Engineer: The site on this HpcH/HpaI aldolase/citrate lyase domain-containing protein is mostly polar, with acidic and basic side chains spread over helices and loops. Water already solvates such groups well, so a binder has to repay the cost of displacing it. Our candidate is an 82-residue minibinder.

The target sequence is: MLEAETLKNRLREIIKRGDVALGMTVTIGHPLVTDILGGLGFDFINFDLQHSPLSIESILSMMQAMSFSETTPIIRVPWNEFAIINSALDIGAHGIIIPFVNTKEDVLKAIRYATYPPKGIRSFGPVRVSLRDPEYVETCDEEILIFPQIETREGLENVEDILSVDKVEAFFVGPNDLSRSLGVWKQWNHPKFEDALQKILDAAENTGTVPGMLAPIEEVYKTVERGFKIISIGRDVGFLKQAALNELKKARSSLQNR

The starting binder is: GEEEKEKQYEKAIKHFYLRVKRLSNIAEDFRRDYIRALKKNPGDLEKGEELTRQYIKDMENVPARVEKSVDKFLRDIRKINA

Predicted complex (target, then binder):
């Protein structure tokens, strides 16, 4: 009989040490993608269930294809809802990203959904995580990361209250939606956006939470110097597009240089 | 006024408590993991050593993080008193 696996959230260990975690976001729903990406040394892969054709079933297959990897799987759920949060955790997400967190109550609600009784209302079943790890029910509530996403004017105004929730060890800034909410769409150097980021970073320092950046707004070393520790450096579709474009340009240029 | 200063003190104390409490998670996780390992296999000395090494590594930066947290708290108090 094979030795049972015990849930150990490697991303959480990186966060607890205060180290930088580098990951990426996946939206292409085929296990070959994670079979390849799982071997590259990313600290985490975020399966973006919110903005992709992904499903719980496709993500399950993709997680299985990266089972050999030490890369931590996390899922961004489409919204703060009981059934989808339970499904994401049941298939093996070590963390969930909750989009559009505006208030402390939004975070407390997500925690209630994600936590087994008596602390929460997560429903138990003989699902992938519990069938693979007989100690899962005893450990998961402490090991699973719940990442509120700060991306709205209201979330910004309430950021310190949101980050004061004990279970919130880390969070993500959603810079695209945040910049739109502030009326400065993708103007990363605009004073409004800069002030917003600084307010968020100050709240993170005050509360001792670990800030993450969910999409690139500048070079990684600048993002890290600013204080962000958990960084999604891009998306599979973006990498695919850019790599193909680079090769096409190179090929066309070589034909013209003849 | 005096009521505003009391709110500012309470906020500074709450933030300091949170920062210190989050550092205690390292110790709580170690205790929990070690007990779990002992229950699974009481004689597994290699697992115990592995967990201890990870705990020591996790604790490496704690003195500096405590000092930084105390310094920030004192700065906050000085600002309130000024």
């Amino acid at each position: 009989m094979l030795e049972a696996e015990t849930l150990k959230n490697r991303l959480r260990e990186i966060i607890k040490r205060g180290d930088v975690a580098l990951g990426m976001t996946v939206t292409i729903g085929h296990p070959l993608v994670t079979d390849i990406l799982g071997g590259l040394g990313f600290d985490f892969i975020n399966f973006d269930l919110q903005h992709s054709p992904l499903s719980i079933e496709s993500i399950l297959s993709m997680m299985q294809a990266m089972s050999f990897s030490e890369t931590t799987p996390i899922i961004r759920v489409p919204w703060n809802e009981f059934a989808i949060i339970n499904s994401a955790l049941d298939i093996g997400a070590h963390g969930i990203i909750i989009p559009f967190v505006n208030t402390k109550e939004d975070v407390l609600k997500a925690i209630r959904y994600a936590t087994y009784p008596p602390k929460g209302i997560r429903s138990f079943g003989p699902v992938r995580v519990s069938l693979r790890d007989p100690e899962y029910v005893e450990t998961c509530d402490e090991e699973i990361l719940i990442f509120p996403q700060i991306e709205t004017r209201e979330g910004l105004e309430n950021v310190e209250d949101i980050l004061s929730v004990d279970k919130v060890e880390a969070f993500f800034v959603g810079p695209n939606d945040l910049s739109r909410s502030l009326g400065v769409w993708k103007q990363w150097n605009h004073p409004k956006f800069e002030d917003a980021l600084q307010k968020i970073l100050d709240a993170a320092e005050n509360t001792g939470t670990v800030p993450g950046m969910l999409a690139p707004i500048e070079e990684v070393y600048k993002t890290v110097e600013r204080g962000f520790k958990i960084i999604s450096i891009g998306r599979d579709v973006g990498f695919l597009k850019q790599a193909a474009l680079n090769e096409l340009k190179k090929a066309r240029s070589s034909l013209q240089n003849r | 006024g005096e009521e505003e200063k009391e709110k500012q003190y309470e906020k500074a104390i709450k933030h300091f408590y949170l920062r210190v409490k989050r550092l205690s998670n390292i110790a709580e996780d170690f205790r929990r993991d070690y007990i779990r390992a002992l229950k699974k296999n009481p004689g597994d000395l290699e697992k115990g050593e592995e967990l201890t090494r990870q705990y020591i590594k996790d604790m490496e930066n704690v003195p500096a993080r405590v000092e930084k947290s105390v310094d920030k708290f004192l700065r906050d108090i000085r600002k309130i008193n000024a």

Analyst: Every structure and outcome here is computed, and none rests on a binding measurement. In the starting model, binder helix 1 makes most of the contacts. Its Lys11 and Lys21 pair with target Glu160 and Asp166, its Asp29 pairs with target Arg12 and Lys16, and its Arg19 and Arg22 hydrogen-bond to the target backbone. Each step mutates the binder and is compared with the baseline, the best design so far.

Engineer: What does Arg22Lys/Arg31Glu do in helix 1?

Analyst: Computed binding goes down. Binder Arg22 hydrogen-bonds to the backbone of target Leu163, Val165, Val168 and Thr207, while binder Arg31 has no lasting contact. The variant cannot be placed reliably, so it is unclear whether the shorter lysine or the charge reversal is responsible.

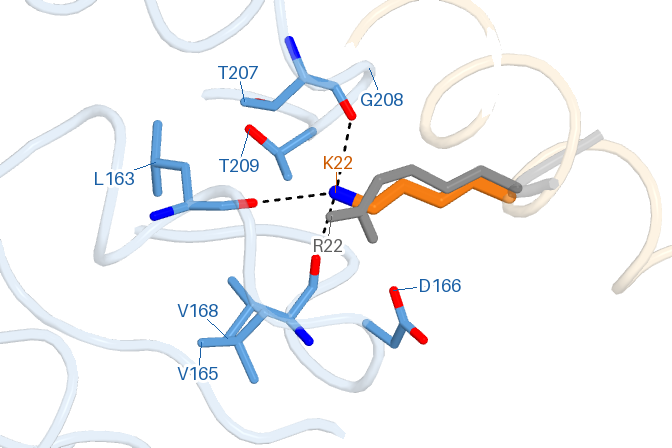
Arg22Lys is shown near target Leu163, Val168 and Thr207, with the old side chain gray, the new one orange and target residues blue. The close-ups each come from a single predicted structure, whose polar contacts are dashed; the discussion ignores those that don't recur across predictions.

Engineer: And His15Ser/Arg36Tyr, farther apart on that helix?

Analyst: Predicted affinity is lower. In the baseline, binder His15 rests against target Glu160 and Asn206, and binder Arg36 forms a salt bridge with target Glu135. Serine has less reach and tyrosine has no positive charge, so either could contribute, though the new binding geometry is uncertain.

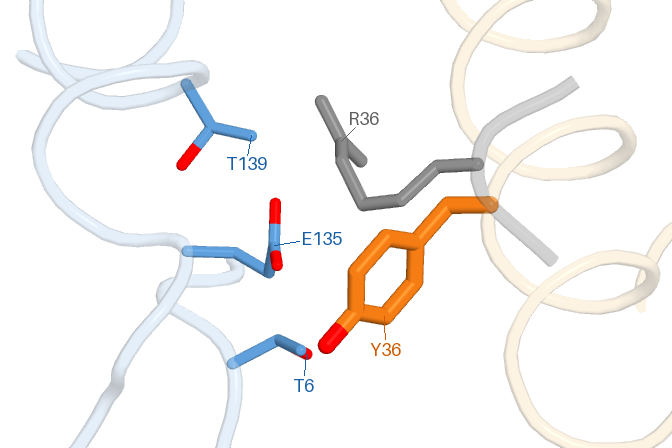
Arg36Tyr is shown with target Thr6, Glu135 and Thr139.

Engineer: What about Lys21Gly/Asn25Lys?

Analyst: It is predicted to bind worse, with no dependable placement. Glycine cannot keep the salt bridge from binder Lys21 to target Asp166 and may loosen the helix. Binder Asn25 only grazes target Arg12, but a lysine there could bring like charges together.

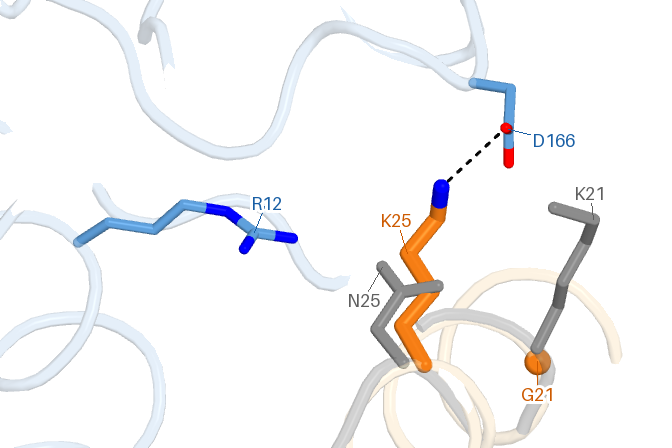
Lys21Gly/Asn25Lys is shown with target Arg12 and Asp166.

Engineer: How does Arg19Ala/Arg36Val fare?

Analyst: Computed binding drops, so the starting design remains the baseline. Binder Arg19 donates a hydrogen bond to the backbone of target Asn206, and binder Arg36 pairs with target Glu135. Small nonpolar side chains can do neither, a plausible cost, although the model settles on no clear arrangement.

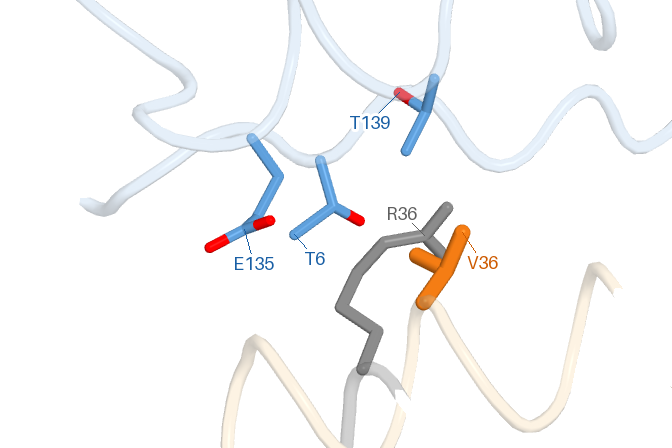
Arg36Val is shown beside target Glu135 and Thr139.

Engineer: What happens with Lys14Arg/Phe16Leu?

Analyst: Predicted affinity is much higher, and this becomes the baseline. Binder Lys14 only brushes target Ser164, and neither Phe16 nor the two new residues hold a contact with the target. Farther along helix 1, Asp29 and Phe30 now lie against target Lys16, while binder Asp33 approaches the like-charged target Glu13. Binder Arg32 and Arg36 lose their packing against target Glu142 and Thr139. The helix may sit a little differently, but direct contacts don't explain the gain, and neither mutation can be credited alone.

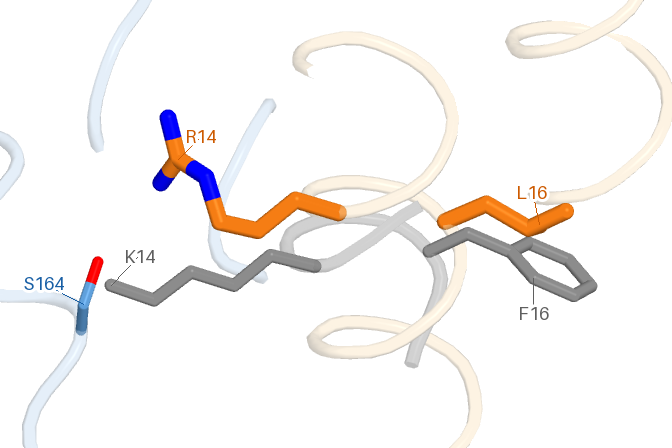
Lys14Arg/Phe16Leu is shown with target Ser164.

Engineer: And Phe30Glu/Arg65Asp, one in each helix?

Analyst: Computed binding falls sharply. Binder Phe30 lies against target Lys16 and Arg17, and binder Arg65 hydrogen-bonds to the backbone of that lysine. Acids might seem suited to a basic patch, but they give up an aromatic face and a hydrogen-bond donor. That may outweigh any attraction, though there is no trustworthy pose to confirm it.

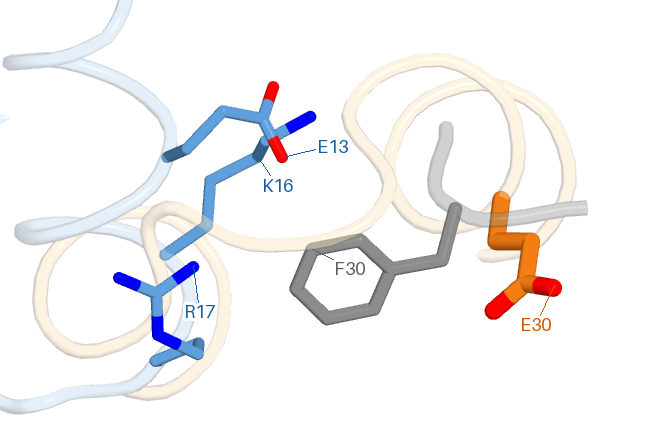
Phe30Glu is laid onto the earlier design's pose, near target Glu13, Lys16 and Arg17.

Engineer: What does His15Arg/Lys72Arg give?

Analyst: Predicted affinity is about the same, and the baseline stays. Binder Arg15 makes a salt bridge with target Glu160 where histidine made a hydrogen bond, and Arg72 in binder helix 2 adds one with target Glu205. However, binder Lys11 loses its bridge to target Glu160, so the gains and the loss may cancel.

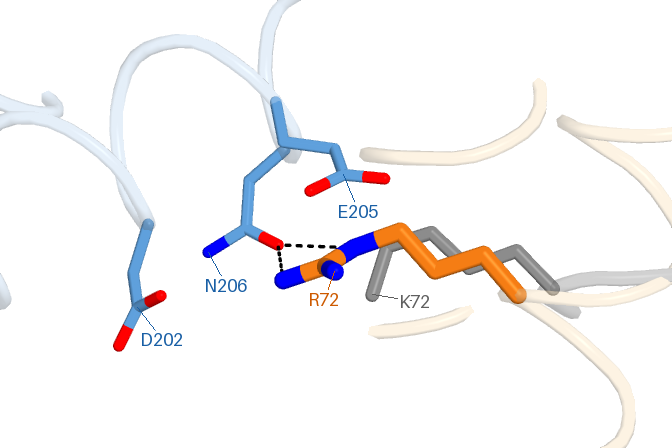
Lys72Arg is shown with target Asp202, Glu205 and Asn206.

Engineer: How about Arg22Gly/Asp58His?

Analyst: That variant is predicted to bind far worse, and its position on the target is unresolved. Glycine removes the side chain that links binder position 22 to the target backbone around Val165 and Thr207. Binder Asp58, in helix 2, hardly reaches target Arg17, so the missing arginine is the likelier cause, although this step doesn't isolate it.

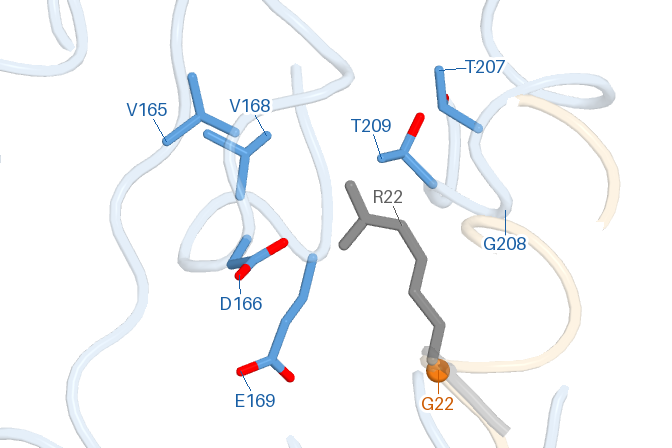
Arg22Gly is shown with target Val165, Asp166, Val168 and Thr207.

Engineer: What comes of Pro63Ala/Arg78Glu in helix 2?

Analyst: Computed binding goes up, and both mutations join the baseline. Neither position has a stable target contact before or after, so the interface offers no explanation. Alanine suits a helix better than proline and may steady the fold, but the charge reversal could also matter.

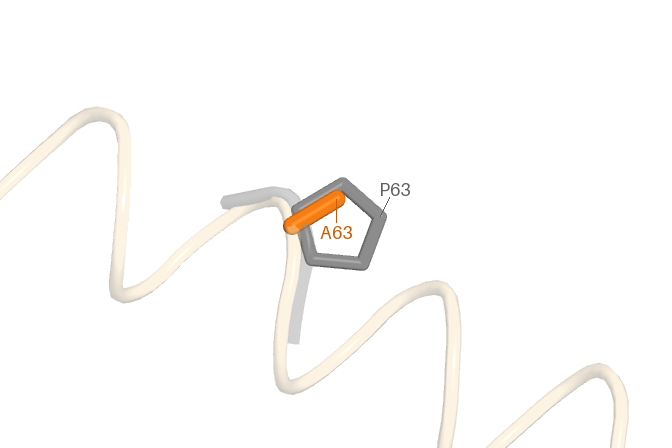
Pro63Ala is shown, with no target residue close enough to draw.

Engineer: And Lys21Ile/Arg22Met?

Analyst: Predicted affinity is much lower. Binder Ile21 merely skims target Asp166, so that salt bridge is gone. Binder Met22 leans on target Glu169 and makes none of arginine's backbone hydrogen bonds. The pair between binder Lys11 and target Glu160 also disappears. Some contacts form elsewhere, but nonpolar side chains seem a poor exchange at this polar loop.

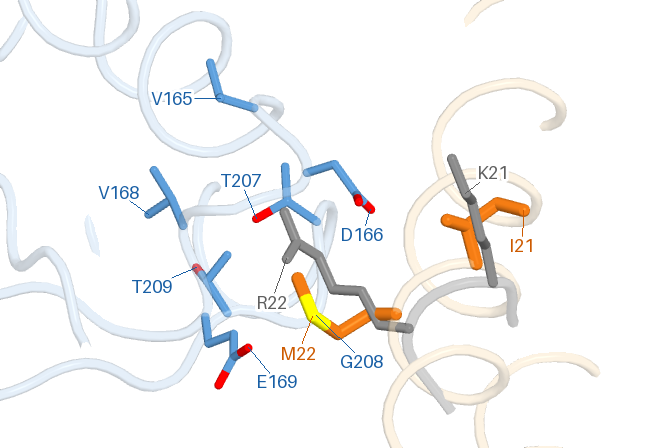
Lys21Ile/Arg22Met is shown with target Asp166, Glu169 and Thr207.

Engineer: What about two tyrosines, Ile26Tyr/Gln54Tyr?

Analyst: Computed binding is essentially unchanged, so neither is kept. Binder Tyr26 retains isoleucine's contact with target Lys16 and adds packing and a hydrogen bond with target Glu169. Binder position 54 loses a faint contact with target Arg17. The new hydrogen bond may only repay the water it displaces.

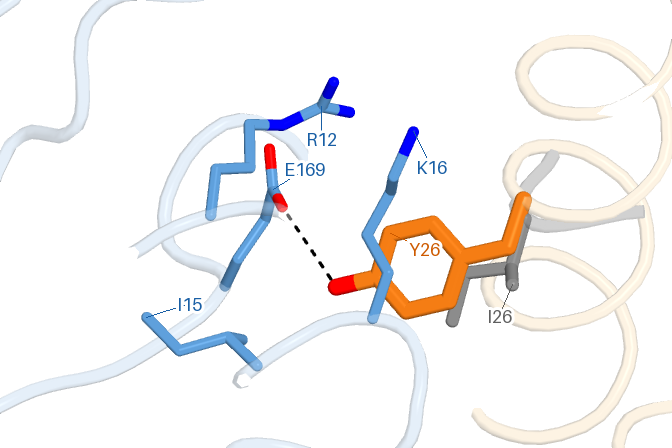
Ile26Tyr is shown with target Arg12, Ile15, Lys16 and Glu169.

Engineer: How does Arg22Lys/Arg65Phe compare?

Analyst: It is predicted to bind about as well, and the baseline holds. Binder Lys22 keeps hydrogen bonds to the backbone of target Leu163, Val168 and Thr207 and adds one to target Thr209. Binder Phe65 rests on target Arg17 in place of the hydrogen bond to the neighboring lysine's backbone. Lysine can apparently do much of arginine's job here, so the earlier loss with Arg22Lys/Arg31Glu may reflect the partner mutation or the different baseline.

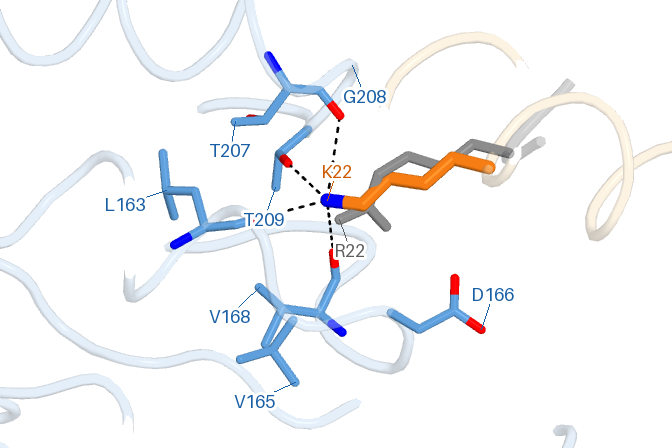
Arg22Lys is shown with target Leu163, Val168, Thr207 and Thr209.

Engineer: What does Arg19Glu/Asp29Leu do?

Analyst: Computed binding goes down steeply, and no reliable complex emerges. Glutamate cannot donate binder Arg19's hydrogen bond to the backbone of target Asn206. Leucine cannot form binder Asp29's salt bridges with target Arg12 and Lys16. Either loss could account for the drop.

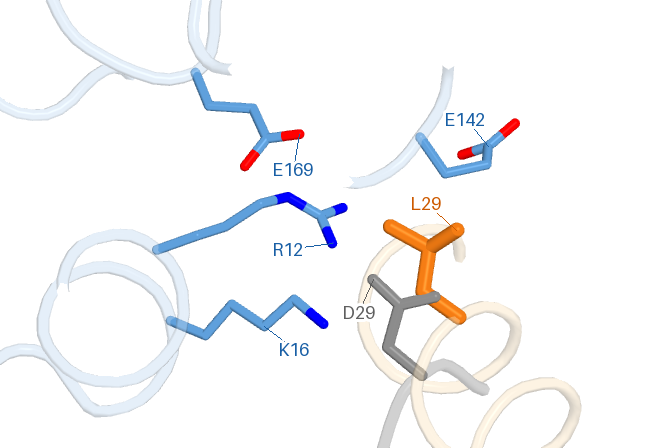
Asp29Leu is shown with target Arg12, Lys16, Glu142 and Glu169.

Engineer: And Lys21Trp/Asp58Tyr?

Analyst: Predicted affinity is lower. In this baseline, binder Lys21 pairs with target Asp166, and binder Asp58 with target Arg17. The aromatic rings touch the same partners without complementing their charges. That packing appears to be worth less, even with a new bridge from binder Asp33 to target Lys8.

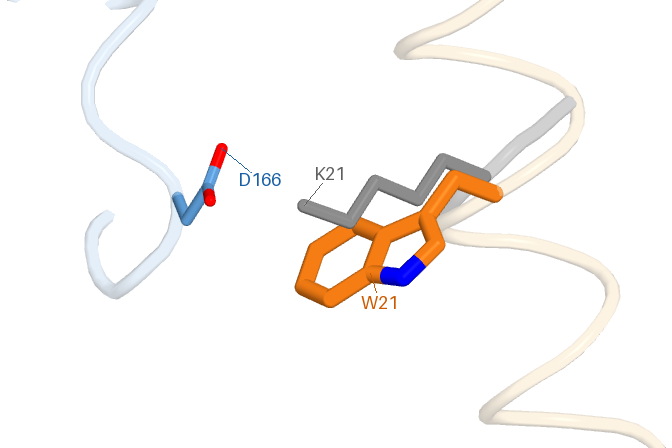
Lys21Trp is shown next to target Asp166.

Engineer: What about Lys11Arg/Lys72Arg?

Analyst: Computed binding stays level, and the baseline is retained. Binder Arg11 preserves the salt bridge with target Glu160, and binder Arg72 gains one with target Glu205. Meanwhile, binder Arg19 loses its hydrogen bond to the backbone of target Asn206. With the charges conserved, these look like roughly even trades.

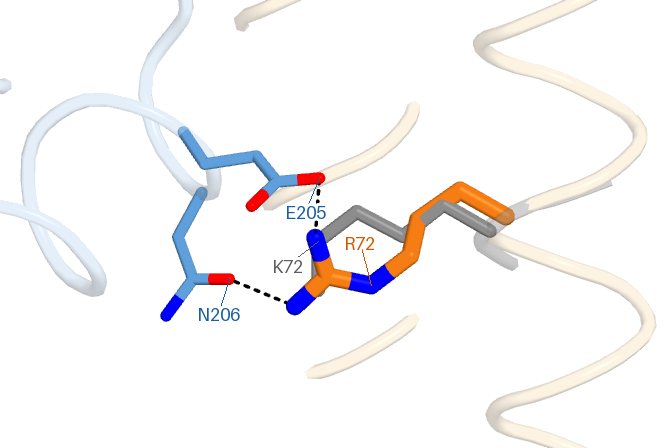
Lys72Arg is shown beside target Glu205 and Asn206.

Engineer: And Phe30Ile/Lys72Arg?

Analyst: This design is predicted to bind much worse. Binder Ile30 loses the ring's contacts with target Lys16 and Arg17, while binder Arg72 again pairs with target Glu205. Binder Lys11 loses its salt bridge, and binder Arg19 its backbone hydrogen bond. Since Lys72Arg appears in two steps with little net effect, Phe30Ile is the stronger suspect, though it is never tested alone.

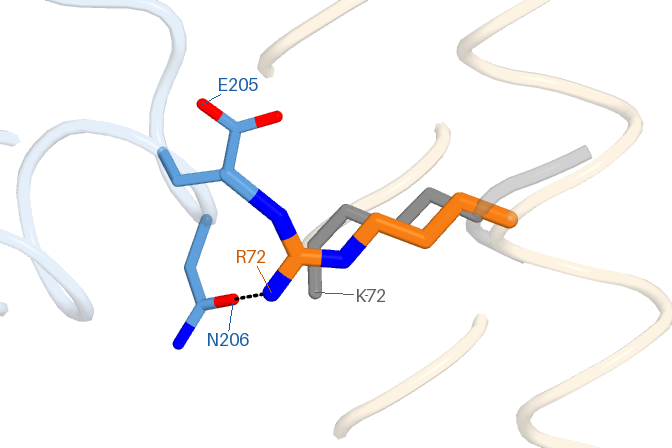
Lys72Arg is shown with target Glu205 and Asn206.

Engineer: Which design is best overall?

Analyst: The one carrying Lys14Arg/Phe16Leu/Pro63Ala/Arg78Glu. Its predicted affinity is far higher than the starting design's, and its interface is modelled with confidence.

Its sequence is: GEEEKEKQYEKAIRHLYLRVKRLSNIAEDFRRDYIRALKKNPGDLEKGEELTRQYIKDMENVAARVEKSVDKFLRDIEKINA

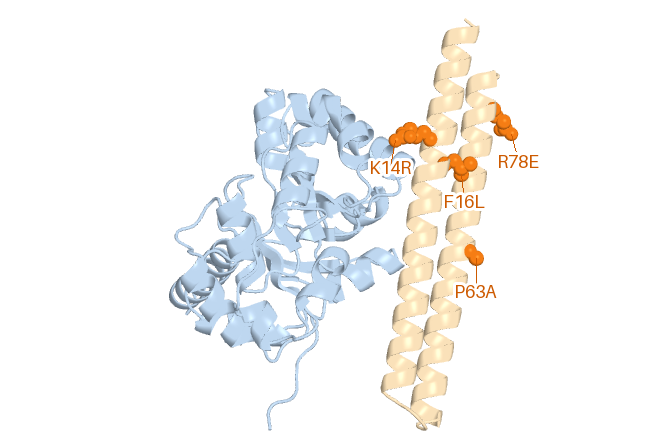
The whole final complex is shown with the target pale blue, the binder pale orange and the side chains that differ from the start as orange spheres.

Engineer: So what does this target want from a binder?

Analyst: The predictions favor a helix with positively charged hydrogen-bond donors at binder positions 19 and 22, facing the target backbone. Arginine serves at both, and lysine at 22 is tolerated in one setting. Around them, the favored design matches charges: binder Lys11, Lys21 and Arg32 meet target Glu160, Asp166 and Glu142, while binder Asp29, Asp33 and Asp58 face the target's basic patch of Arg12, Lys16 and Arg17. An aromatic ring at binder position 30 appears to suit that same patch, and binder His15, Leu18, Ile26 and Lys72 add packing.

Variants that trade these charged side chains for glycine or nonpolar ones, or that lose the ring at 30, generally have lower predicted affinity, while extra polar contacts bring no clear gain. These are inferences from paired mutations. Both computed improvements come from positions with little or no target contact, so the predictions favor preserving the polar interface and varying the residues that support it.